Q: The target is competence protein TfoX from Pseudomonadota, possibly one domain of it: MRQKISDLANLGPQSQAMLEAAGICSVQAIYDLGSVRAYLQVKQMNPHASLNLLYALEGAVSGQPWQTVARLHKTSLLLALESMAKQYK

The starting antibody Fv, numbered sequentially along each chain, is: VH: EVQLVQSGAEVKKPGSSVKVSCKASGGSFSNYSISWVRQAPGQGLEWMGGILPLLGTANYAQKFQGRVTITADESTSTAYMELSSLRSEDTAVYYCARSRSFTVPFAIDADSWGQGTLVTVSS VL: NFMLTQPHSVSESPGKTVTISCTRSSGSFKTYHVYWYQQRPGSAPTTVIYRNFYRPSGVPDRFSGSIDSSSNSASLTISGLKTEDEADYYCQSSDSEVQTSVFGGGTKLTVL

A model of the two together, with the target as the first chain:
Amino acid sequence: MRQKISDLANLGPQSQAMLEAAGICSVQAIYDLGSVRAYLQVKQMNPHASLNLLYALEGAVSGQPWQTVARLHKTSLLLALESMAKQYK
Amino acid sequence: EVQLVQSGAEVKKPGSSVKVSCKASGGSFSNYSISWVRQAPGQGLEWMGGILPLLGTANYAQKFQGRVTITADESTSTAYMELSSLRSEDTAVYYCARSRSFTVPFAIDADSWGQGTLVTVSS
Amino acid sequence: NFMLTQPHSVSESPGKTVTISCTRSSGSFKTYHVYWYQQRPGSAPTTVIYRNFYRPSGVPDRFSGSIDSSSNSASLTISGLKTEDEADYYCQSSDSEVQTSVFGGGTKLTVL
């Protein structure tokens, strides 16, 4: 059974469209990239992508609500984002 | 392809401490978390705690809070679990697991398990 | 703190299908993932299902995972049972609000 990106609890049709525009076209591709790399890839195509997308991606990957991610894990994600951003500049 | 190699079996006396190591071979801890899970003889699996090596941030199961310390050295791809004030009921096989989730030290999404380390606590 | 409840044991004949249940006491499997581990006697656990439905490389497609949101339960289904499937099976999940992870009590699968 193939899941659409928008079938994941934290991601909707708008998130799916942004991900697809960046070449991320499957749930498996999101899991393979992880939240931070997927977000950075979207950011290259859409520089205005918000941190809410990052929280939604991480919630989908790690199995937790995106609101919990934003409240409890923001600092960890921002540090990982900084560490990985060199690969995309 | 990554292998988690744990330190050897230990025999300990009650009241002492044990420190078990877990080294990634053929891979790294970069962007992963490490969990520690134990199994007493004839019993099920029990999560003890986990760590985000990048940040040094650890979470512990409430049962072990105050007795367990989990640390990591990202430069050597090695995690450590130290359990203090040992009792006979701490006799168990201790496993490490490398988890794909790197933002939460308590989410076990293991892509690799160590071979296990038997710790025997007896007088 | 939440609990994951599994049957203590299940048994079935070679070639048949078995389903092992895992019921979560609080928090929803809609949000929190379930993971399934196989442990053969004397061996370390290995992951057979991750993130509810997915198989790691090397795990046969006769292993499958499912979620029933209405009962807040997860199931591991093993079709075409082989004697080598005889093992203990554990479900596991987490709760990010209390920052903890929990294993089910385990299910011993006997293949007769």
């Amino acid at each position: 059974m193939r899941q659409k990106i928008s079938d994941l609890a934290n991601l909707g049709p708008q998130s799916q469209a942004m991900l697809e525009a960046a070449g991320i076209c499957s749930v498996q591709a999101i899991y393979d990239l992880g939240s931070v790399r997927a977000y950075l890839q979207v950011k290259q195509m859409n520089p205005h992508a918000s941190l809410n997308l990052l929280y939604a991606l991480e919630g989908a990957v790690s199995g937790q609500p995106w609101q919990t991610v934003a409240r409890l894990h923001k600092t960890s994600l921002l540090l990982a984002l900084e560490s990985m951003a060199k690969q995309y500049k | 392809e990554v292998q988690l190699v744990q330190s050897g079996a230990e025999v300990k006396k009650p009241g002492s401490s044990v420190k078990v190591s877990c080294k990634a071979s053929g891979g790294s801890f970069s962007n992963y978390s490490i969990s520690w899970v134990r199994q007493a003889p004839g019993q099920g699996l029990e999560w003890m705690g986990g760590i985000l090596p990048l940040l040094g941030t650890a979470n512990y199961a409430q049962k072990f809070q105050g007795r367990v310390t989990i640390t990591a050295d990202e430069s050597t791809s090695t995690a450590y679990m130290e359990l203090s004030s040992l009792r006979s009921e701490d006799t168990a096989v201790y496993y490490c697991a490398r988890s794909r989730s790197f933002t939460v030290p308590f989410a076990i999404d293991a892509d690799s398990w160590g071979q296990g380390t038997l710790v025997t606590v007896s007088s | 703190n939440f609990m994951l409840t599994q049957p203590h044991s299940v048994s079935e004949s070679p070639g048949k299908t078995v389903t092992i249940s895992c019921t979560r006491s609080s928090g929803s499997f809609k949000t929190y993932h379930v993971y399934w581990y196989q442990q053969r006697p004397g061996s370390a656990p290995t992951t057979v299902i991750y993130r509810n439905f997915y198989r790691p490389s090397g795990v046969p497609d006769r292993f499958s995972g499912s979620i029933d949101s209405s009962s807040n339960s997860a199931s591991l289904t093993i079709s075409g049972l082989k004697t080598e499937d005889e093992a203990d099976y554990y479900c596991q999940s987490s709760d990010s609000e209390v920052q903890t992870s929990v294993f089910g009590g385990g299910t011993k699968l006997t293949v007769l």

A: Every structure and outcome here is predicted, and none is measured.

Q: Heavy N31 grazes target R37 and M84, heavy T103 hydrogen-bonds to target E58 and touches L77, and light T31 rests on target Q64 and P65. What do heavy N31Q, heavy T103R and light T31W do?

A: Predicted binding is about the same. Heavy Q31 meets target M84, heavy R103 moves to target V61, and light W31 adds target A9 and a backbone bond to Q64. Gains and losses may cancel.

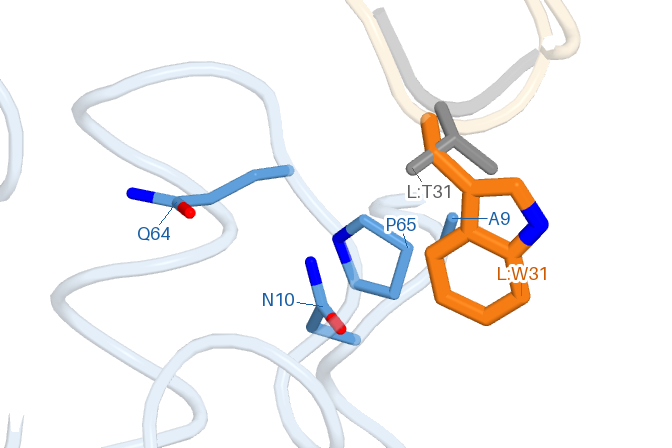
Light T31W beside target A9, N10, Q64 and P65, with the old side chain gray, the new orange and the target blue. The close-ups each come from a single predicted structure, whose polar contacts are dashed; a bond that most other predictions lack is treated as absent in the text.

Q: Light Q99 has no lasting target contact. What about Q99S?

A: The variant is predicted to bind similarly. Serine also stays clear of the target.

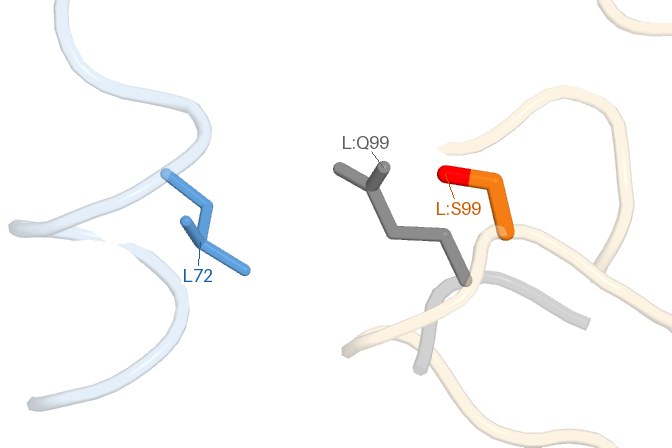
Light Q99S with target L72.

Q: Light Y32 brushes target G63 and Q64, and light Y50, in the framework, brushes target Q28. What if light Y32W and Y50F accompany light T31Y?

A: The prediction hardly moves. Light Y31 gains the same contacts tryptophan does there, light W32 covers target G63 through P65, and light F50 sits free. Extra aromatic surface apparently adds little.

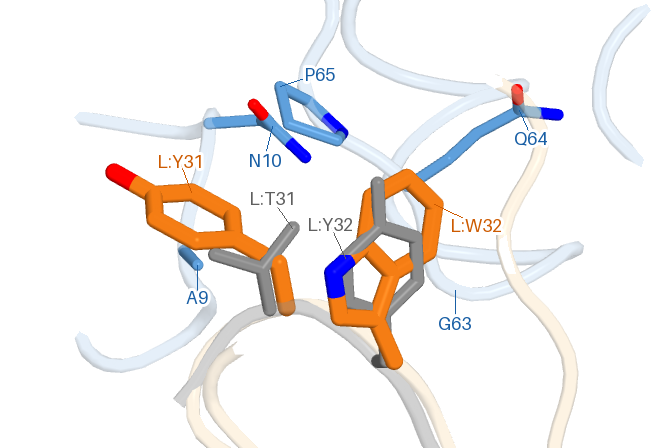
Light T31Y and Y32W with target A9, N10 and G63 through P65.

Q: And light Y32Q, replacing that lightly touching ring?

A: Expected binding stays level. Glutamine skims target G63 and the pose shifts. Light E97 loses its salt bridge to target R71 while light Y50 gains a bond to target D32, among changes that may offset each other.

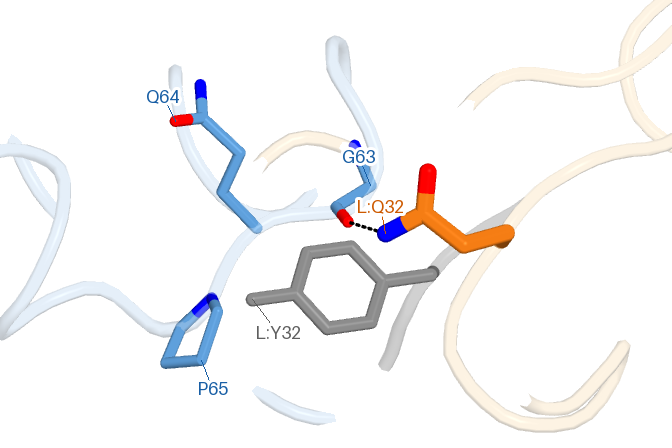
Light Y32Q with target G63, Q64 and P65.

Q: Heavy S28 sits free, heavy F102 lies against target V36, A80 and M84, and light H33 bonds to target A60's backbone and touches G63. How do heavy S28T, heavy F102E and light H33K fare?

A: This variant is predicted to bind worse and cannot be placed reliably. Putting a charge against a hydrophobic patch is a plausible cause, though no substitution is isolated.

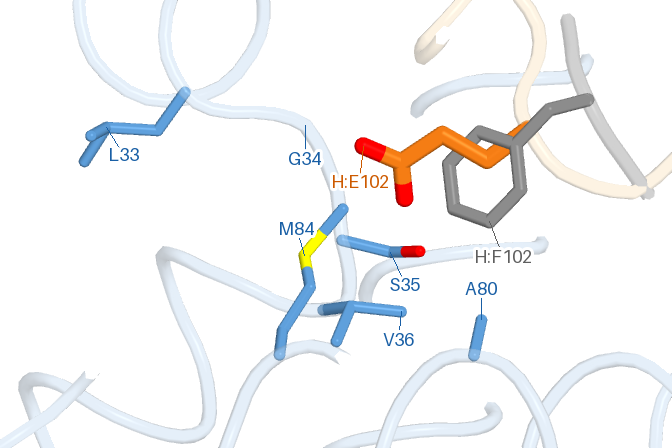
Heavy F102E with target V36, A80 and M84.

Q: Light S96 hydrogen-bonds to target Q64, and light E97 pairs with target R71. What about light S96N and E97L, plus light T31N?

A: Predicted binding is essentially unchanged. Light N96 bonds to target G63's backbone, while light N31 and L97 disengage. The pose shifts, and new contacts, such as heavy L54 with target L79, may compensate.

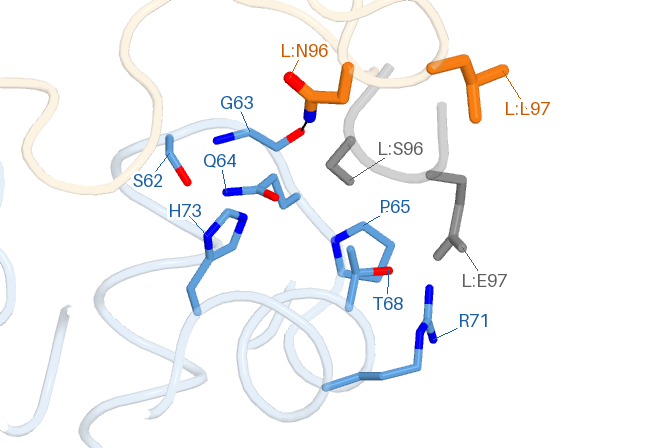
Light S96N and E97L with target G63, Q64 and R71.

Q: Heavy S101 grazes target E58 and S62, heavy T103 bonds to that E58, and heavy V104 touches target H73. What follows from heavy S101V, T103K and V104T?

A: The antibody is predicted to bind worse, with no dependable pose. Losing both hydroxyls near target E58 might matter, but the three effects cannot be separated.

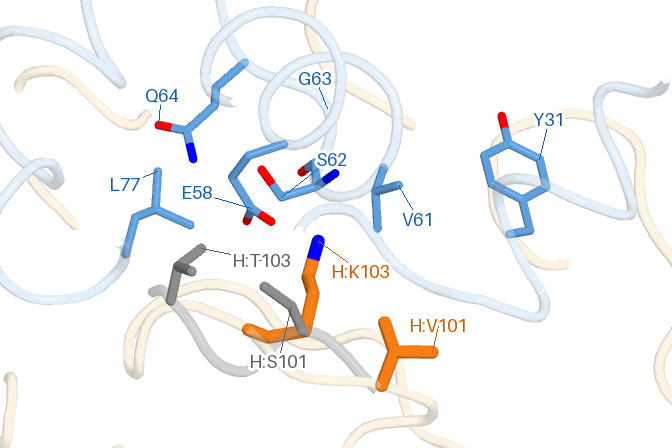
Heavy T103K and S101V, laid onto the earlier design's pose, with target E58, S62 and L77.

Q: What does light Y50F do alone, given the tyrosine's faint contact with target Q28?

A: It makes no real difference to predicted binding. That contact disappears, suggesting the hydroxyl is dispensable.

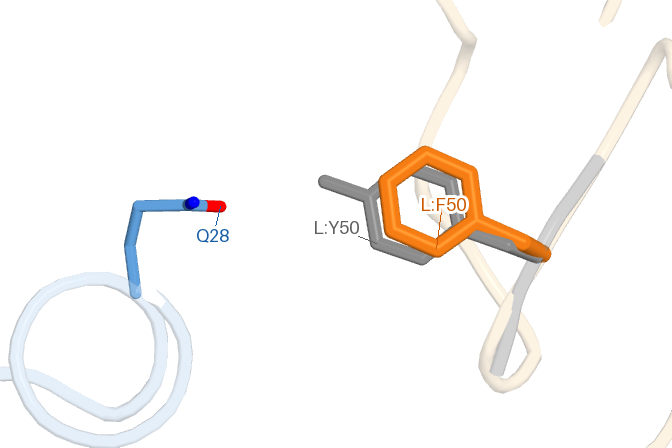
Light Y50F with target Q28.

Q: And light Y32W alone, beside target G63 and Q64?

A: Modelled binding is comparable, so the start remains the running best. Tryptophan finds no stable contact, and heavy T103 replaces heavy F106 against target H73, perhaps an even trade.

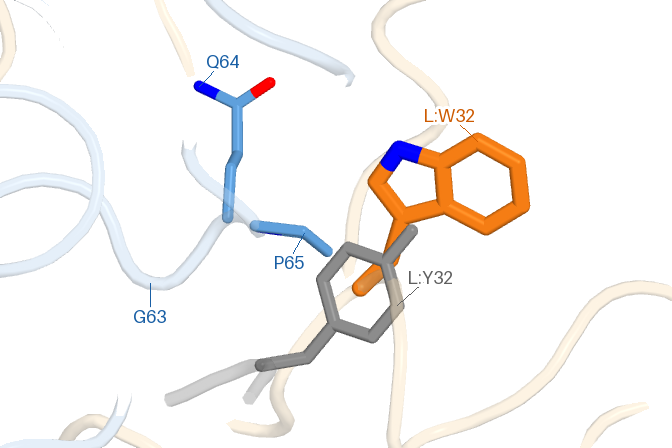
Light Y32W with target G63, Q64 and P65.

Q: Heavy S101 only skims target E58 and S62, heavy A107 has no steady partner, and light Y54 leans on target Y31. What about heavy S101N, heavy A107N and light Y54N?

A: This variant is predicted to bind far better and becomes the running best, carrying all three forward. Heavy N101 hydrogen-bonds to target E58, heavy N107 bonds to target S62's backbone, and light N54 still touches target Y31. Heavy T103 also gains a backbone bond to target S76. The amides plausibly reach polar groups that serine and alanine cannot, though no single substitution can be credited.

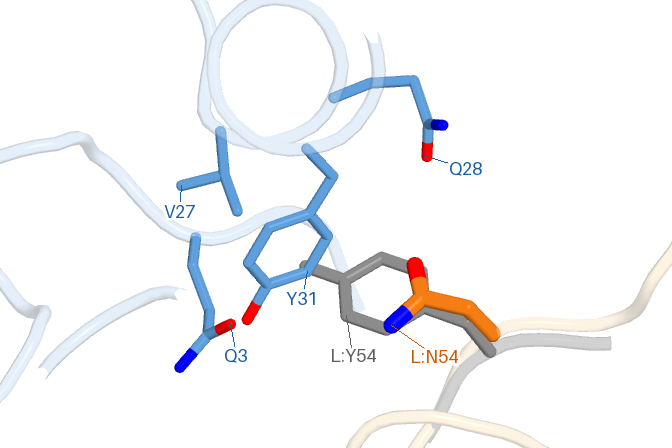
Light Y54N with target Q3, V27, Q28 and Y31.

Q: Light T31 still rests on target Q64 and P65. What does T31Y do now?

A: It is predicted to bind about equally and is not kept. The ring reaches target A9 and N10, and a backbone bond forms with target Q64. Heavy N101 loses its bond to target E58, possibly cancelling the gain.

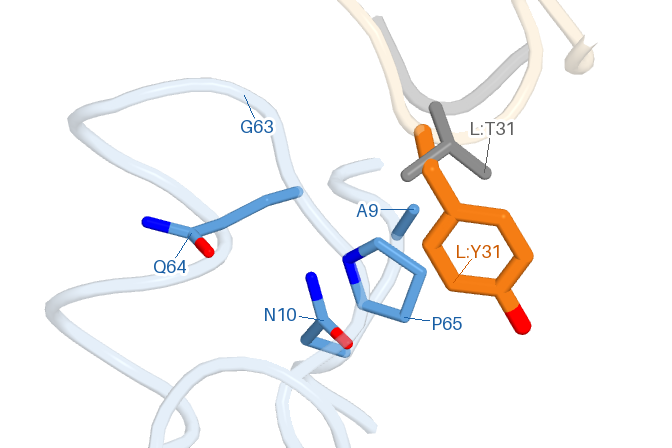
Light T31Y with target A9, N10, Q64 and P65.

Q: Light Y35 makes glancing contact with target V61 and S62. What about Y35K?

A: With lysine, the antibody is predicted to bind far worse. Lysine finds no target partner, light H33 loses its bond to target A60, and heavy T103 and F106 lose target S76 and H73, respectively. The tyrosine probably supports the surrounding loops.

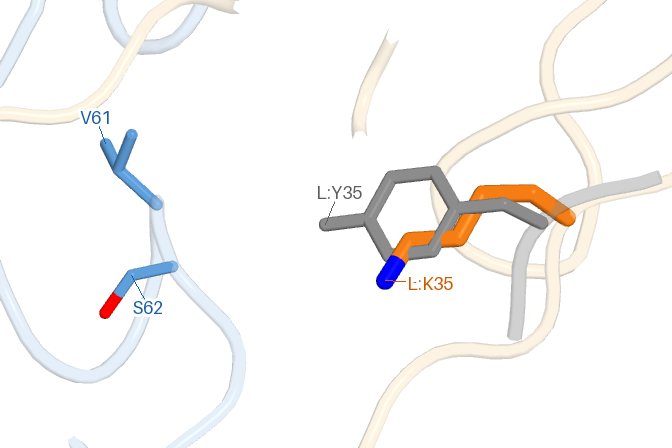
Light Y35K with target V61 and S62.

Q: Heavy L55 lies on target S76 and L79, while light R51 touches target Y31 and bonds to V61's backbone. How do heavy L55K and light R51M fare with light T31H?

A: Together they give a variant predicted to bind far worse, with an uncertain pose. Losing leucine's hydrophobic fit or arginine's hydrogen bond could be responsible.

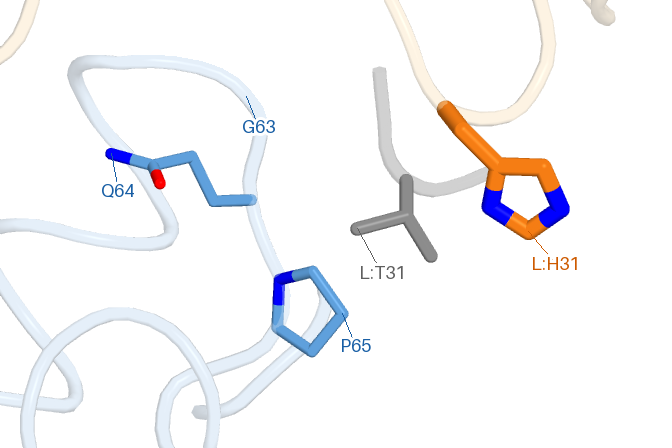
Light T31H with target G63, Q64 and P65.

Q: Heavy T103 bonds to target E58 and S76 and touches L77. What does T103V do?

A: It is predicted to bind better and becomes the running best. Valine nestles against target E58 and L77, heavy V104 reaches target S62, and light S94 and S96 gain bonds to target Q64. With heavy N101 available to bond target E58, a nonpolar group of threonine's shape may fit better.

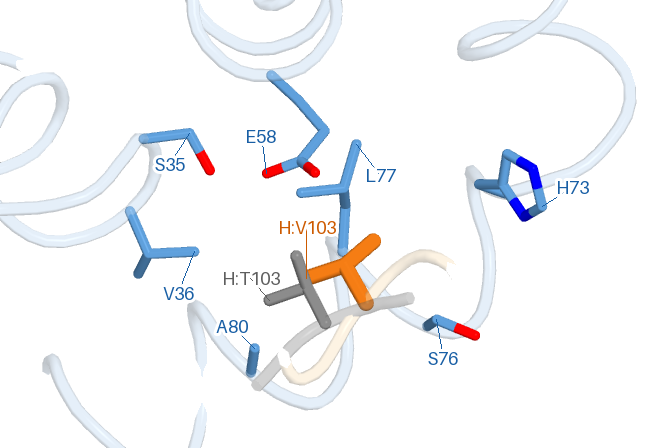
Heavy T103V with target E58, S76 and L77.

Q: Light Y32 now sits against target Q64 and P65. What does Y32W do in this setting?

A: Here it is predicted to bind far worse. Tryptophan keeps those contacts, but light H33 and S94 lose bonds to target V61 and Q64, and heavy V104 leaves target S62. Perhaps this closer interface cannot accommodate bulk that the start tolerates.

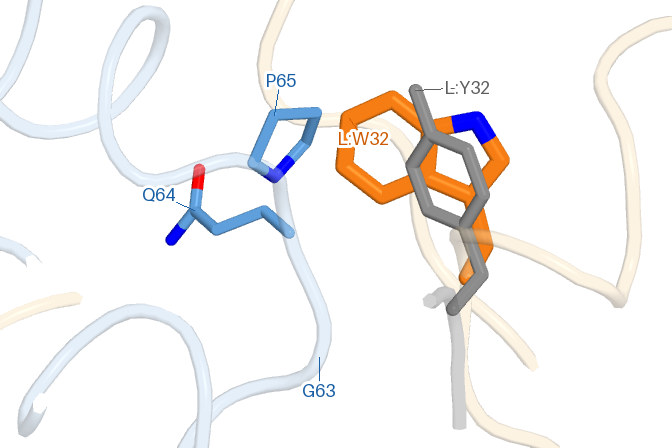
Light Y32W with target G63, Q64 and P65.

Q: Heavy V103 touches target E58 and L77, heavy F106 meets target H73, and light N54 bonds to target Q28 and touches Y31. What about heavy V103T, heavy F106Y and light N54H?

A: The combination is predicted to bind far worse. Heavy T103 and Y106 bond to target E58 and H73, but the bond to target Q28 goes, as do the neighboring contacts gained with valine. Reversing that substitution likely explains part of the loss.

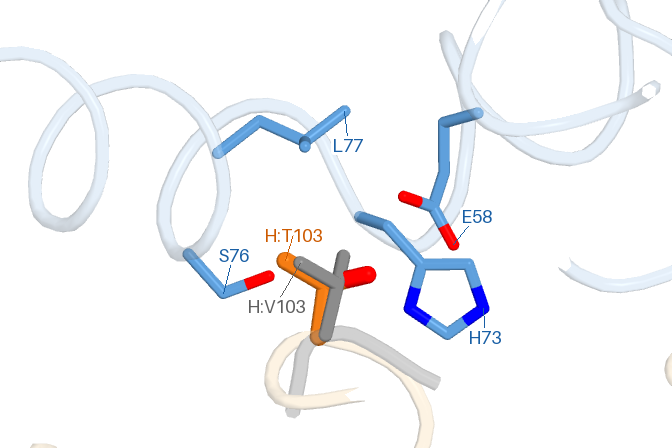
Heavy V103T with target E58, H73, S76 and L77.

Q: Which design comes out best overall?

A: The one carrying heavy S101N, T103V and A107N with light Y54N, predicted to bind far better than the start, with a confidently modelled interface: VH: EVQLVQSGAEVKKPGSSVKVSCKASGGSFSNYSISWVRQAPGQGLEWMGGILPLLGTANYAQKFQGRVTITADESTSTAYMELSSLRSEDTAVYYCARSRNFVVPFNIDADSWGQGTLVTVSS VL: NFMLTQPHSVSESPGKTVTISCTRSSGSFKTYHVYWYQQRPGSAPTTVIYRNFNRPSGVPDRFSGSIDSSSNSASLTISGLKTEDEADYYCQSSDSEVQTSVFGGGTKLTVL

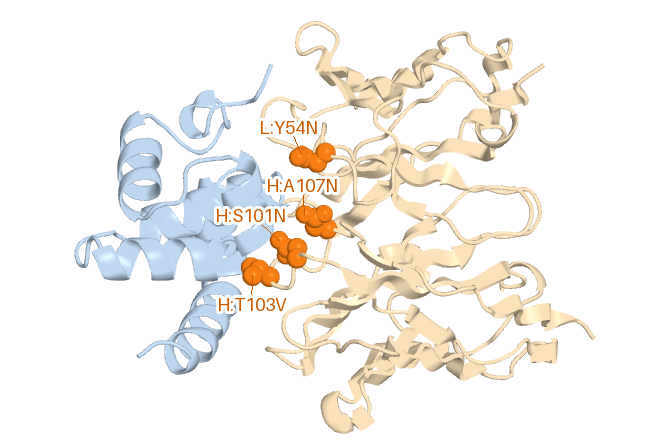
The final complex, with the target pale blue, the binder pale orange and the substituted side chains as orange spheres.

Q: What does this target want from a binder?

A: The predictions favor hydrophobic side chains at heavy L54, L55, F102, V103, V104 and F106, along the target helix spanning H73 to M84. They favor hydrogen bonding from heavy N101 to target E58, from heavy N107 and light H33 and R51 to the target backbone at A60 through S62, from light N54 to target Q28, and from light S94 and S96 to target Q64.

They also favor keeping tyrosine at light 32 and 35, while larger rings at light 31 bring no benefit. Lysine at light 35 is disfavored, as are charges at heavy 55 and 102, though those two appear only alongside other substitutions.